Biochemist: The target is thioredoxin domain containing 9, from Homininae.

Target sequence: MEADASVDMFSKVLENQLLQTTKLVEEHLDSEIQKLDQMDEDELEHLKEKRLEALRKAQQKFLKGKACFLKRVILA

Starting binder: SLSKSALKKLRIRIIVKVVRRKFKDADEDEKEVVEELIDDFRDEVLGDEGRRRRRRRRRRRYSRRLRRLEYKVEIVLEVASVRFKKILSD

Predicted starting complex, target first:
């Protein structure tokens, strides 16, 4: 009975968090889609390439950042 | 707290649901594009690069209209994924 109530409360907290996350993603996408709808094919292609390049650099920077952080810690 | 595998499945579930909703008014050709890109996204998140590569290799060239949609959906999927991760890290 008390264990059932505890599981039920946990389930409600998780469900509310999922609904909130879904809503926040939807609201953000509404704003972004509105911007994308104003772009032609060339602008969209350029934006896609720009975002892919930024992702590639961020991933590369993350790996180099680990090595750079270690070097700074050792030299300091 | 959620396991890493459960978190990946949750990300797919929410993002796919939202993307399908945002493109619900698409015609049949457009929905096919959206669904192929969703499959690419799912395979990428789950790490099935073999299936993703085979799908992309099979993919025919799209018209200008469908290629514009392809770019838009790819950006939307990326933006949604980044937003989802940011919300969960807070």
């Amino acid at each position: 009975m008390e264990a059932d109530a505890s599981v039920d409360m946990f389930s409600k907290v998780l469900e509310n968090q999922l609904l909130q996350t879904t809503k926040l993603v939807e609201e953000h996408l509404d704003s972004e889609i509105q911007k994308l709808d104003q772009m032609d094919e060339d602008e969209l292609e350029h934006l896609k390439e720009k975002r892919l390049e930024a992702l590639r650099k961020a991933q590369q920077k993350f790996l180099k950042g680990k090595a750079c952080f270690l070097k700074r810690v050792i030299l300091a | 707290s959620l396991s890493k595998s459960a978190l990946k499945k949750l990300r797919i579930r929410i993002i796919v649901k939202v993307v399908r909703r945002k493109f619900k008014d698409a015609d049949e050709d457009e929905k096919e594009v959206v669904e192929e890109l969703i499959d690419d996204f799912r395979d990428e998140v789950l790490g099935d690069e073999g299936r993703r590569r085979r799908r992309r290799r099979r993919r025919r060239r799209y018209s200008r209209r469908l290629r514009r949609l392809e770019y838009k959906v790819e950006i939307v999927l990326e933006v949604a994924s980044v937003r989802f991760k940011k919300i969960l890290s807070d």

Structural biologist: Every structure and outcome here is computed, and none is confirmed by experiment.

Biochemist: The first round changes binder Val79 to Ser. The valine rests against target Leu29 and Glu32. Is that a predicted gain, loss or neutral for binding?

Structural biologist: A predicted gain. Ser79 hydrogen-bonds to target His28, so a hydroxyl probably suits this partly polar spot. This design becomes the incumbent, our best so far.

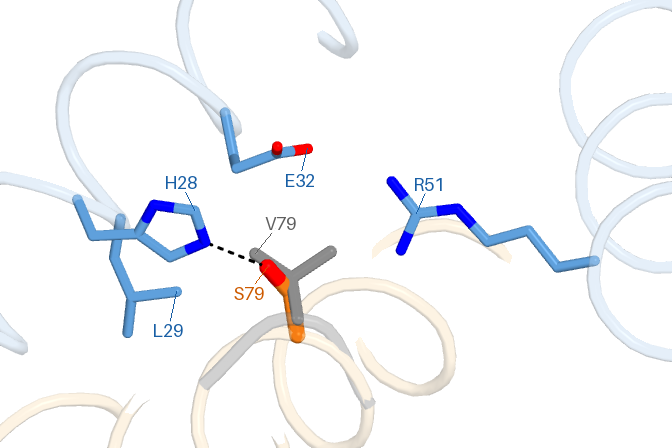
Val79 to Ser, with the old side chain gray, the new one orange, and target His28, Leu29, Glu32 and Arg51 blue. In every panel, a dashed line is a polar contact in that particular model; the text goes by what most predictions agree on, which may be fewer bonds.

Biochemist: Binder Leu88 has no steady target contact. With Leu88 to Phe, is binding predicted to be tighter than the incumbent's?

Structural biologist: No, essentially unchanged. The ring reaches target Thr21, apparently to little effect. Leu88 stays.

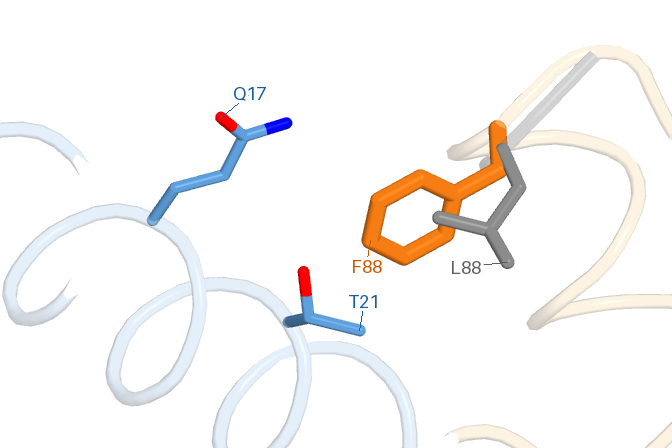
Leu88 to Phe, with target Gln17 and Thr21.

Biochemist: Next are Arg68 to Met and Tyr71 to Gly. The arginine hydrogen-bonds to the target backbone at Asp37 and Met39; the tyrosine covers target Leu44, Glu45 and Lys48. Does this variant bind more tightly in the model?

Structural biologist: No, just as tightly, so neither is kept. Met68 lies against target Asp40, Glu41 and Leu44, while Gly71 makes only glancing contact. The contacts don't explain why losing so much costs so little.

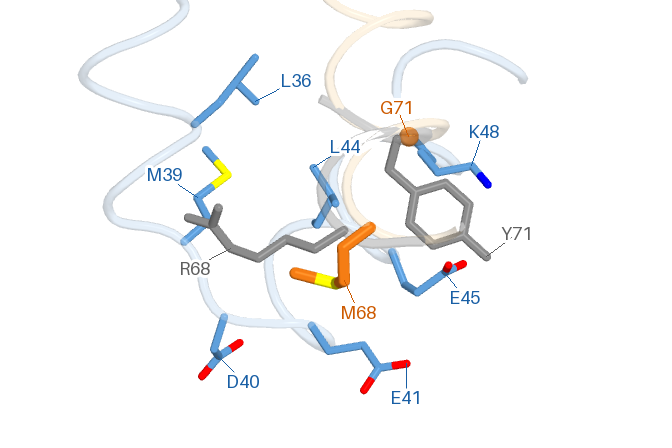
Arg68 to Met and Tyr71 to Gly, with target Met39, Asp40, Glu41, Leu44, Glu45 and Lys48.

Biochemist: Val18 touches target Glu26, and Val76 touches target Leu29 and Ile33. Should I expect Val18 to Ile with Val76 to Leu to leave binding intact, or change it?

Structural biologist: Expect a change for the better, and both carry forward. Ile18 adds target Thr22 and Val25; Leu76 adds target Glu32 and Leu36. Larger aliphatic side chains probably fill the space along this target helix better, though their contributions can't be separated.

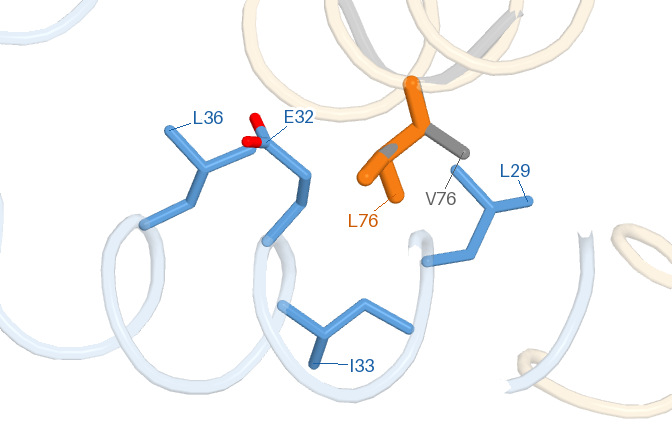
Val76 to Leu, with target Leu29, Glu32, Ile33 and Leu36.

Biochemist: Binder Arg83 lies against target Val25 and His28. How would you label Arg83 to Ile: gain, loss or neutral?

Structural biologist: A large predicted loss, so Arg83 stays. Isoleucine touches the same residues, and binder Phe84 loses target Val25, which hardly explains so large a drop. Perhaps the site needs arginine's reach or charge.

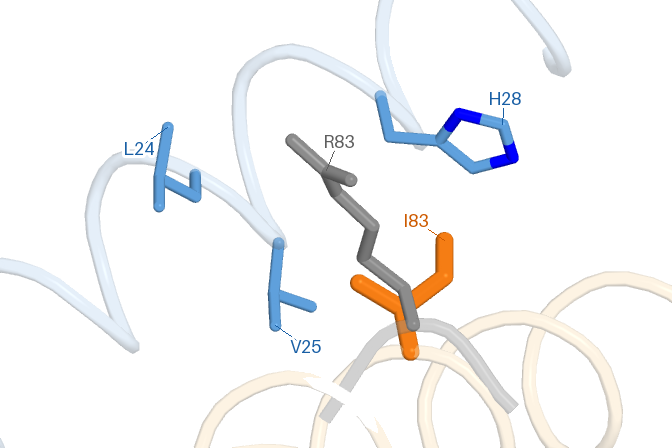
Arg83 to Ile, with target Leu24, Val25 and His28.

Biochemist: Now Val82 to Glu with Leu88 to Phe. The valine has no steady contact, and the leucine grazes target Gln17 and Thr21. Is the pair predicted to bind more tightly than the incumbent?

Structural biologist: No, binding is essentially unchanged, and neither is kept. Glu82 finds no lasting partner, and Phe88 again meets target Thr21, seemingly adding little.

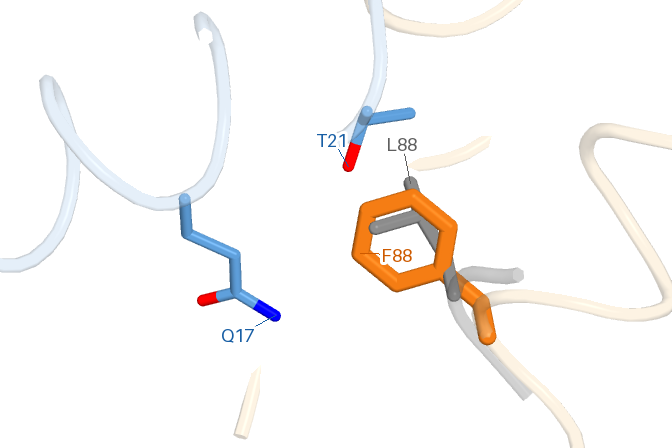
Leu88 to Phe, with target Gln17 and Thr21.

Biochemist: Take Glu78 to Met with Val82 to Glu. Glu78 only brushes target Arg51 and Leu55, and Val82 has no steady partner. Does the modelled variant bind more tightly?

Structural biologist: Yes, more tightly, and both join the incumbent. Met78 lies along target Lys48, Arg51, Leu52 and Leu55, and Glu82 reaches target Leu55. Flexible methionine plausibly suits the leucines and the hydrocarbon stems of the basic residues. Glu82 brought no gain in the previous pairing, which hints at Met78 without isolating it.

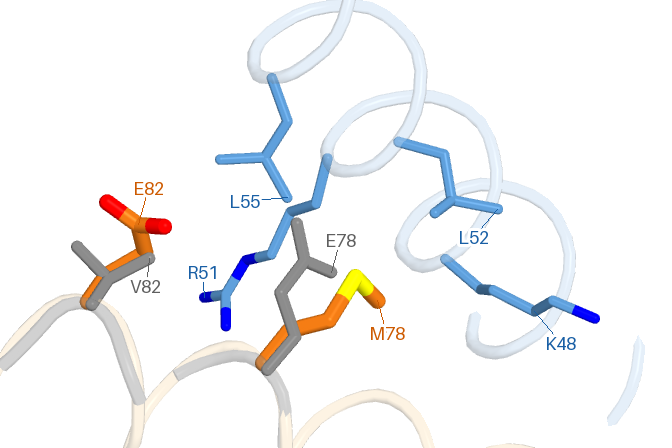
Glu78 to Met and Val82 to Glu, with target Lys48, Arg51, Leu52 and Leu55.

Biochemist: Leu7 makes no steady contact, while Glu74 forms a salt bridge with target Lys48. Should I expect Leu7 to Ile with Glu74 to Ser to change binding?

Structural biologist: Expect it to stay intact; the incumbent stands. Ile7 finds no partner, and Ser74 still touches target Lys48. Binder Glu70 takes over the salt bridge, which may compensate.

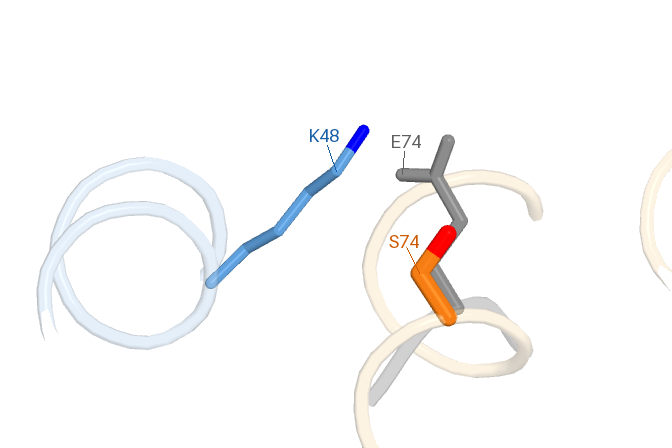
Glu74 to Ser, with target Lys48.

Biochemist: Then Asp48 to Pro and Tyr71 to Arg. Binder Asp48 sits in a loop without steady target contact; the tyrosine spans target Glu41, Leu44, Glu45 and Lys48. Gain, loss or neutral?

Structural biologist: A predicted loss, so both are dropped. Arg71 pairs with target Glu45, but binder Arg67 loses its salt bridge to target Glu41. Glycine was tolerated at 71, so the missing ring is an unlikely explanation. The added positive charge or the proline, which restricts the loop without contacting the target, could be responsible.

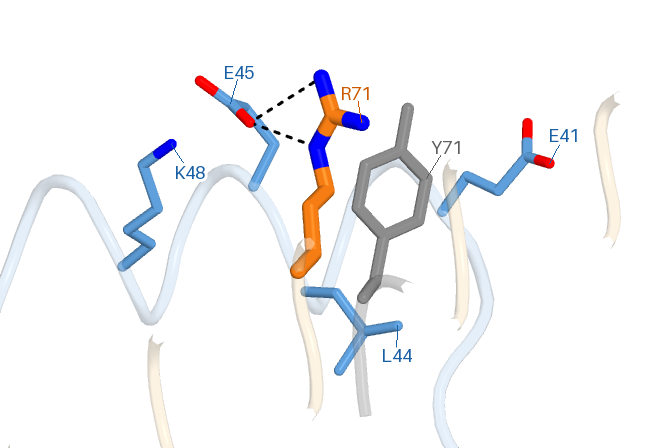
Tyr71 to Arg, with target Glu41, Leu44, Glu45 and Lys48.

Biochemist: Neither binder Leu37 nor Lys85 holds a steady target contact. With Leu37 to Ala and Lys85 to Leu, is predicted binding tighter than the incumbent's?

Structural biologist: Yes, tighter, and both carry forward. Leu85 settles against target Ala58, Gln59 and Phe62, while binder Lys4 and Arg11 gain target Leu63 and Gln59, respectively. Leucine probably suits this largely nonpolar patch better than a charge does. Ala37 makes no steady contact, but could contribute indirectly.

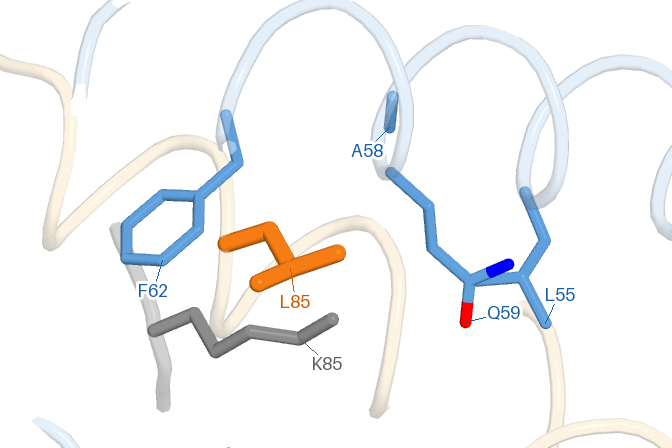
Lys85 to Leu, with target Leu55, Ala58, Gln59 and Phe62.

Biochemist: Glu74 pairs with target Lys48, and Ser79 hydrogen-bonds to target His28. Do Glu74 to Gln and Ser79 to Thr give tighter modelled binding?

Structural biologist: No, just as tight, so neither is adopted. Gln74 touches target Lys48 without a salt bridge, and Thr79 trades the hydrogen bond for contact with target Leu29. Neither original bond appears essential.

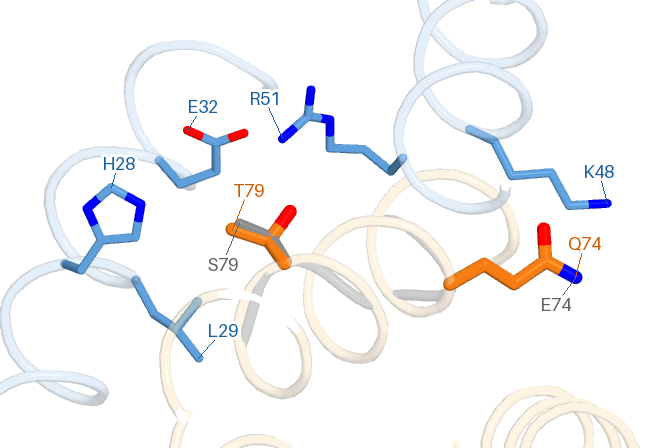
Ser79 to Thr and Glu74 to Gln, with target His28, Leu29, Glu32, Lys48 and Arg51.

Biochemist: Ile14 meets target Leu18 and Thr22. Leu88 now touches target Thr21, Phe62 and Phe69, with a backbone hydrogen bond to target Arg72. Should I expect Ile14 to Leu with Leu88 to Val to alter binding?

Structural biologist: Expect it to remain intact, and the incumbent with it. Leu14 shifts to target Thr21, Thr22 and Val25. Val88 keeps both phenylalanines and forms backbone hydrogen bonds with target Cys68 and Phe69. These look like even exchanges between similar side chains.

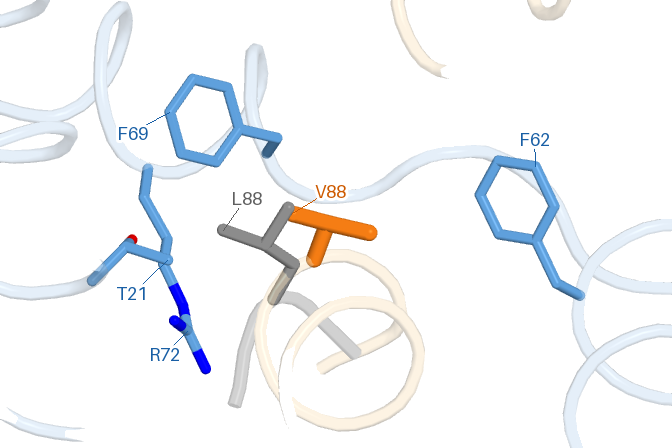
Leu88 to Val, with target Thr21, Phe62, Phe69 and Arg72.

Biochemist: Binder Glu44 touches target Leu52 and forms a salt bridge with target Arg56. Is Glu44 to Leu a gain, a loss or neutral?

Structural biologist: Neutral in the prediction, so Glu44 stays. Leucine keeps the contact with target Leu52 but gives up the salt bridge, which is probably worth little.

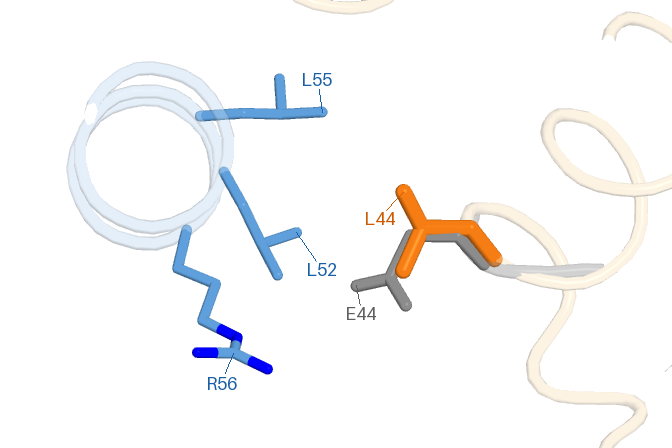
Glu44 to Leu, with target Leu52, Leu55 and Arg56.

Biochemist: Ile75 nestles among target Leu36, Leu44, Leu47 and Lys48. Glu82 pairs with target Arg51 and touches target Ala54 and Leu55. With Ile75 to Ser and Glu82 to Met, is binding predicted to tighten?

Structural biologist: No, it is essentially unchanged, and neither is kept. Ser75 hydrogen-bonds to target Arg51, and Met82 lies against target Arg51, Ala54 and Leu55. These contacts may offset the loss of isoleucine's hydrophobic packing.

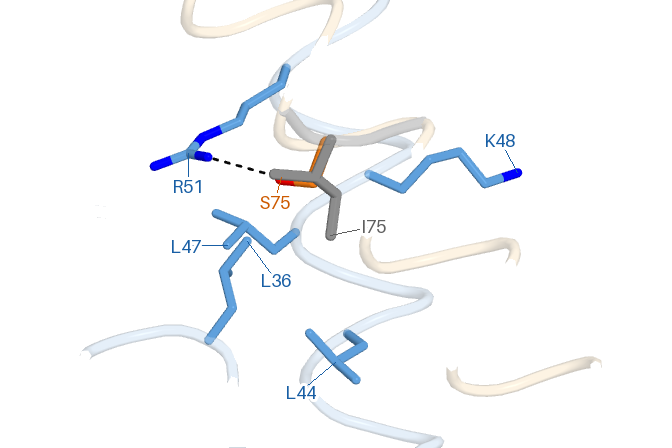
Ile75 to Ser, with target Leu36, Leu44, Leu47, Lys48 and Arg51.

Biochemist: Consider Ile87 to Arg and Asp90 to Gln. The isoleucine touches target Thr21 and Leu24, and the aspartate has a backbone hydrogen bond to target Arg72. Does the variant bind more tightly in the model?

Structural biologist: No, just as tightly; the incumbent holds. Arg87 retains target Thr21, and Gln90 keeps the backbone bond, which presumably depends little on the side chain.

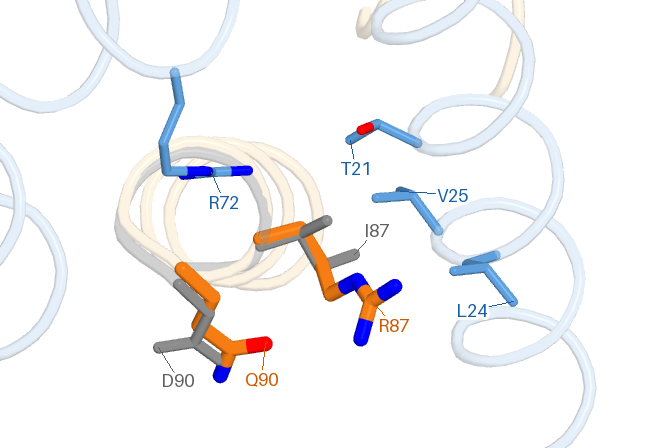
Ile87 to Arg and Asp90 to Gln, with target Thr21, Leu24, Val25 and Arg72.

Biochemist: Arg11 hydrogen-bonds to target Gln59, and Ile87 still touches target Thr21 and Leu24. Should I expect Arg11 to Met with Ile87 to Arg to change binding?

Structural biologist: Expect no real change, so neither carries forward. Met11 loses steady contact, suggesting that bond is dispensable. Arg87 keeps both partners, its hydrocarbon stem perhaps standing in for isoleucine.

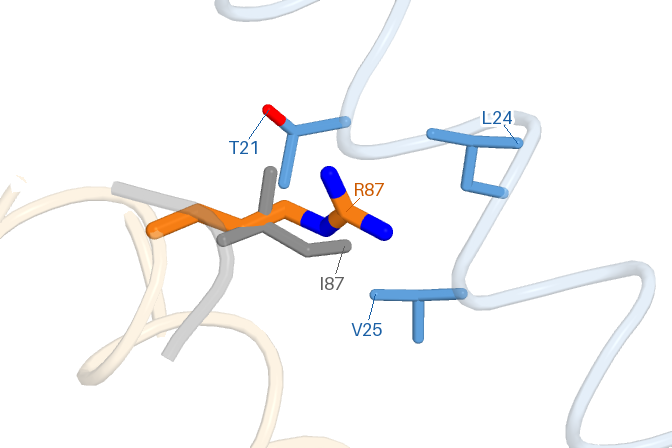
Ile87 to Arg, with target Thr21, Leu24 and Val25.

Biochemist: Leu2 grazes target Leu14 and Phe69, while Glu44 meets target Leu52 and Arg56. How do you label Leu2 to Phe with Glu44 to Ala?

Structural biologist: Predicted neutral, and both are set aside. Phe2 rests on target Leu14, and Ala44 loses steady contact. The effects may cancel, or both may be small.

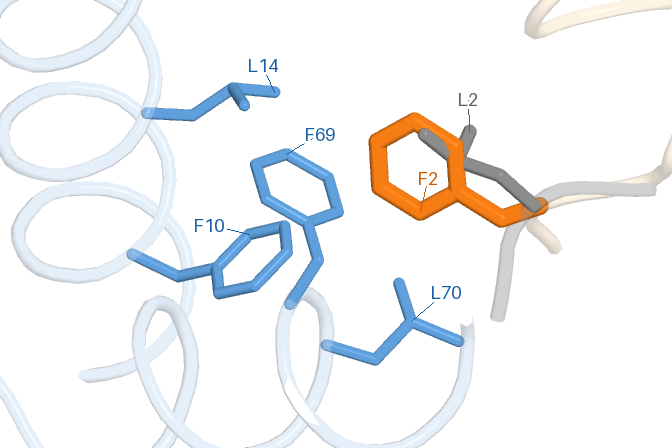
Leu2 to Phe, with target Phe10, Leu14, Phe69 and Leu70.

Biochemist: Arg21 only skims target Glu26, and Tyr71 covers target Glu41, Leu44, Glu45 and Lys48. With Arg21 to Asp and Tyr71 to His, is predicted binding tighter?

Structural biologist: No, essentially unchanged, so neither is retained. Asp21 has no steady partner. His71 keeps target Glu41 and Leu44 and hydrogen-bonds to target Lys48, apparently an adequate replacement.

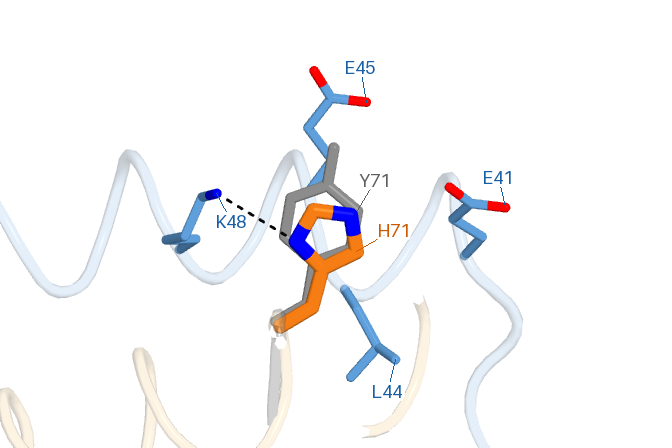
Tyr71 to His, with target Glu41, Leu44, Glu45 and Lys48.

Biochemist: Which design is best overall?

Structural biologist: The incumbent, carrying Val18 to Ile, Leu37 to Ala, Val76 to Leu, Glu78 to Met, Ser in place of Val79, Val82 to Glu and Lys85 to Leu. It is predicted to bind far better than the start, with a confidently modelled interface.

Its sequence: SLSKSALKKLRIRIIVKIVRRKFKDADEDEKEVVEEAIDDFRDEVLGDEGRRRRRRRRRRRYSRRLRRLEYKVEILLMSASERFLKILSD

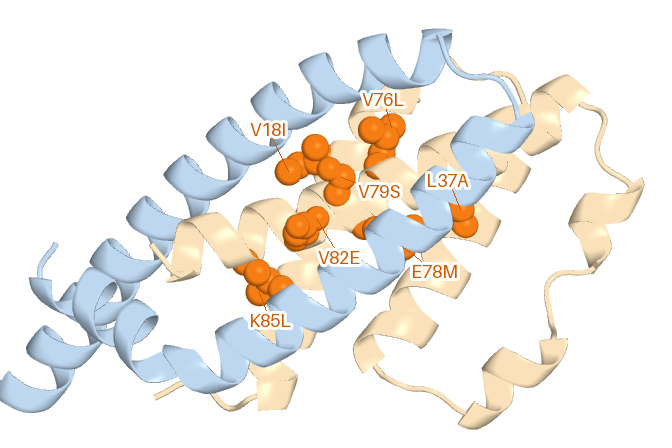
The final complex, with the target pale blue, the binder pale orange, and side chains that differ from the start as orange spheres.

Biochemist: So what does this target want from a binder?

Structural biologist: The predictions favor hydrophobic coverage of its helices, mainly from the binder's last helix with help from the first. That means Ile18 near target Val25, Leu76 against target Ile33 and Leu36, Met78 along target Leu52 and Leu55, and Leu85 beside target Phe62, although each arrived with a second substitution. Near target His28, they favor a small hydroxyl side chain at binder position 79 and arginine at 83. Glu82 pairs with target Arg51, but that salt bridge seems replaceable, as do those from binder positions 44 and 74.

Extra bulk at binder position 88 brings no predicted benefit. The substitutions to avoid are Arg83 to Ile above all, and Asp48 to Pro combined with Tyr71 to Arg.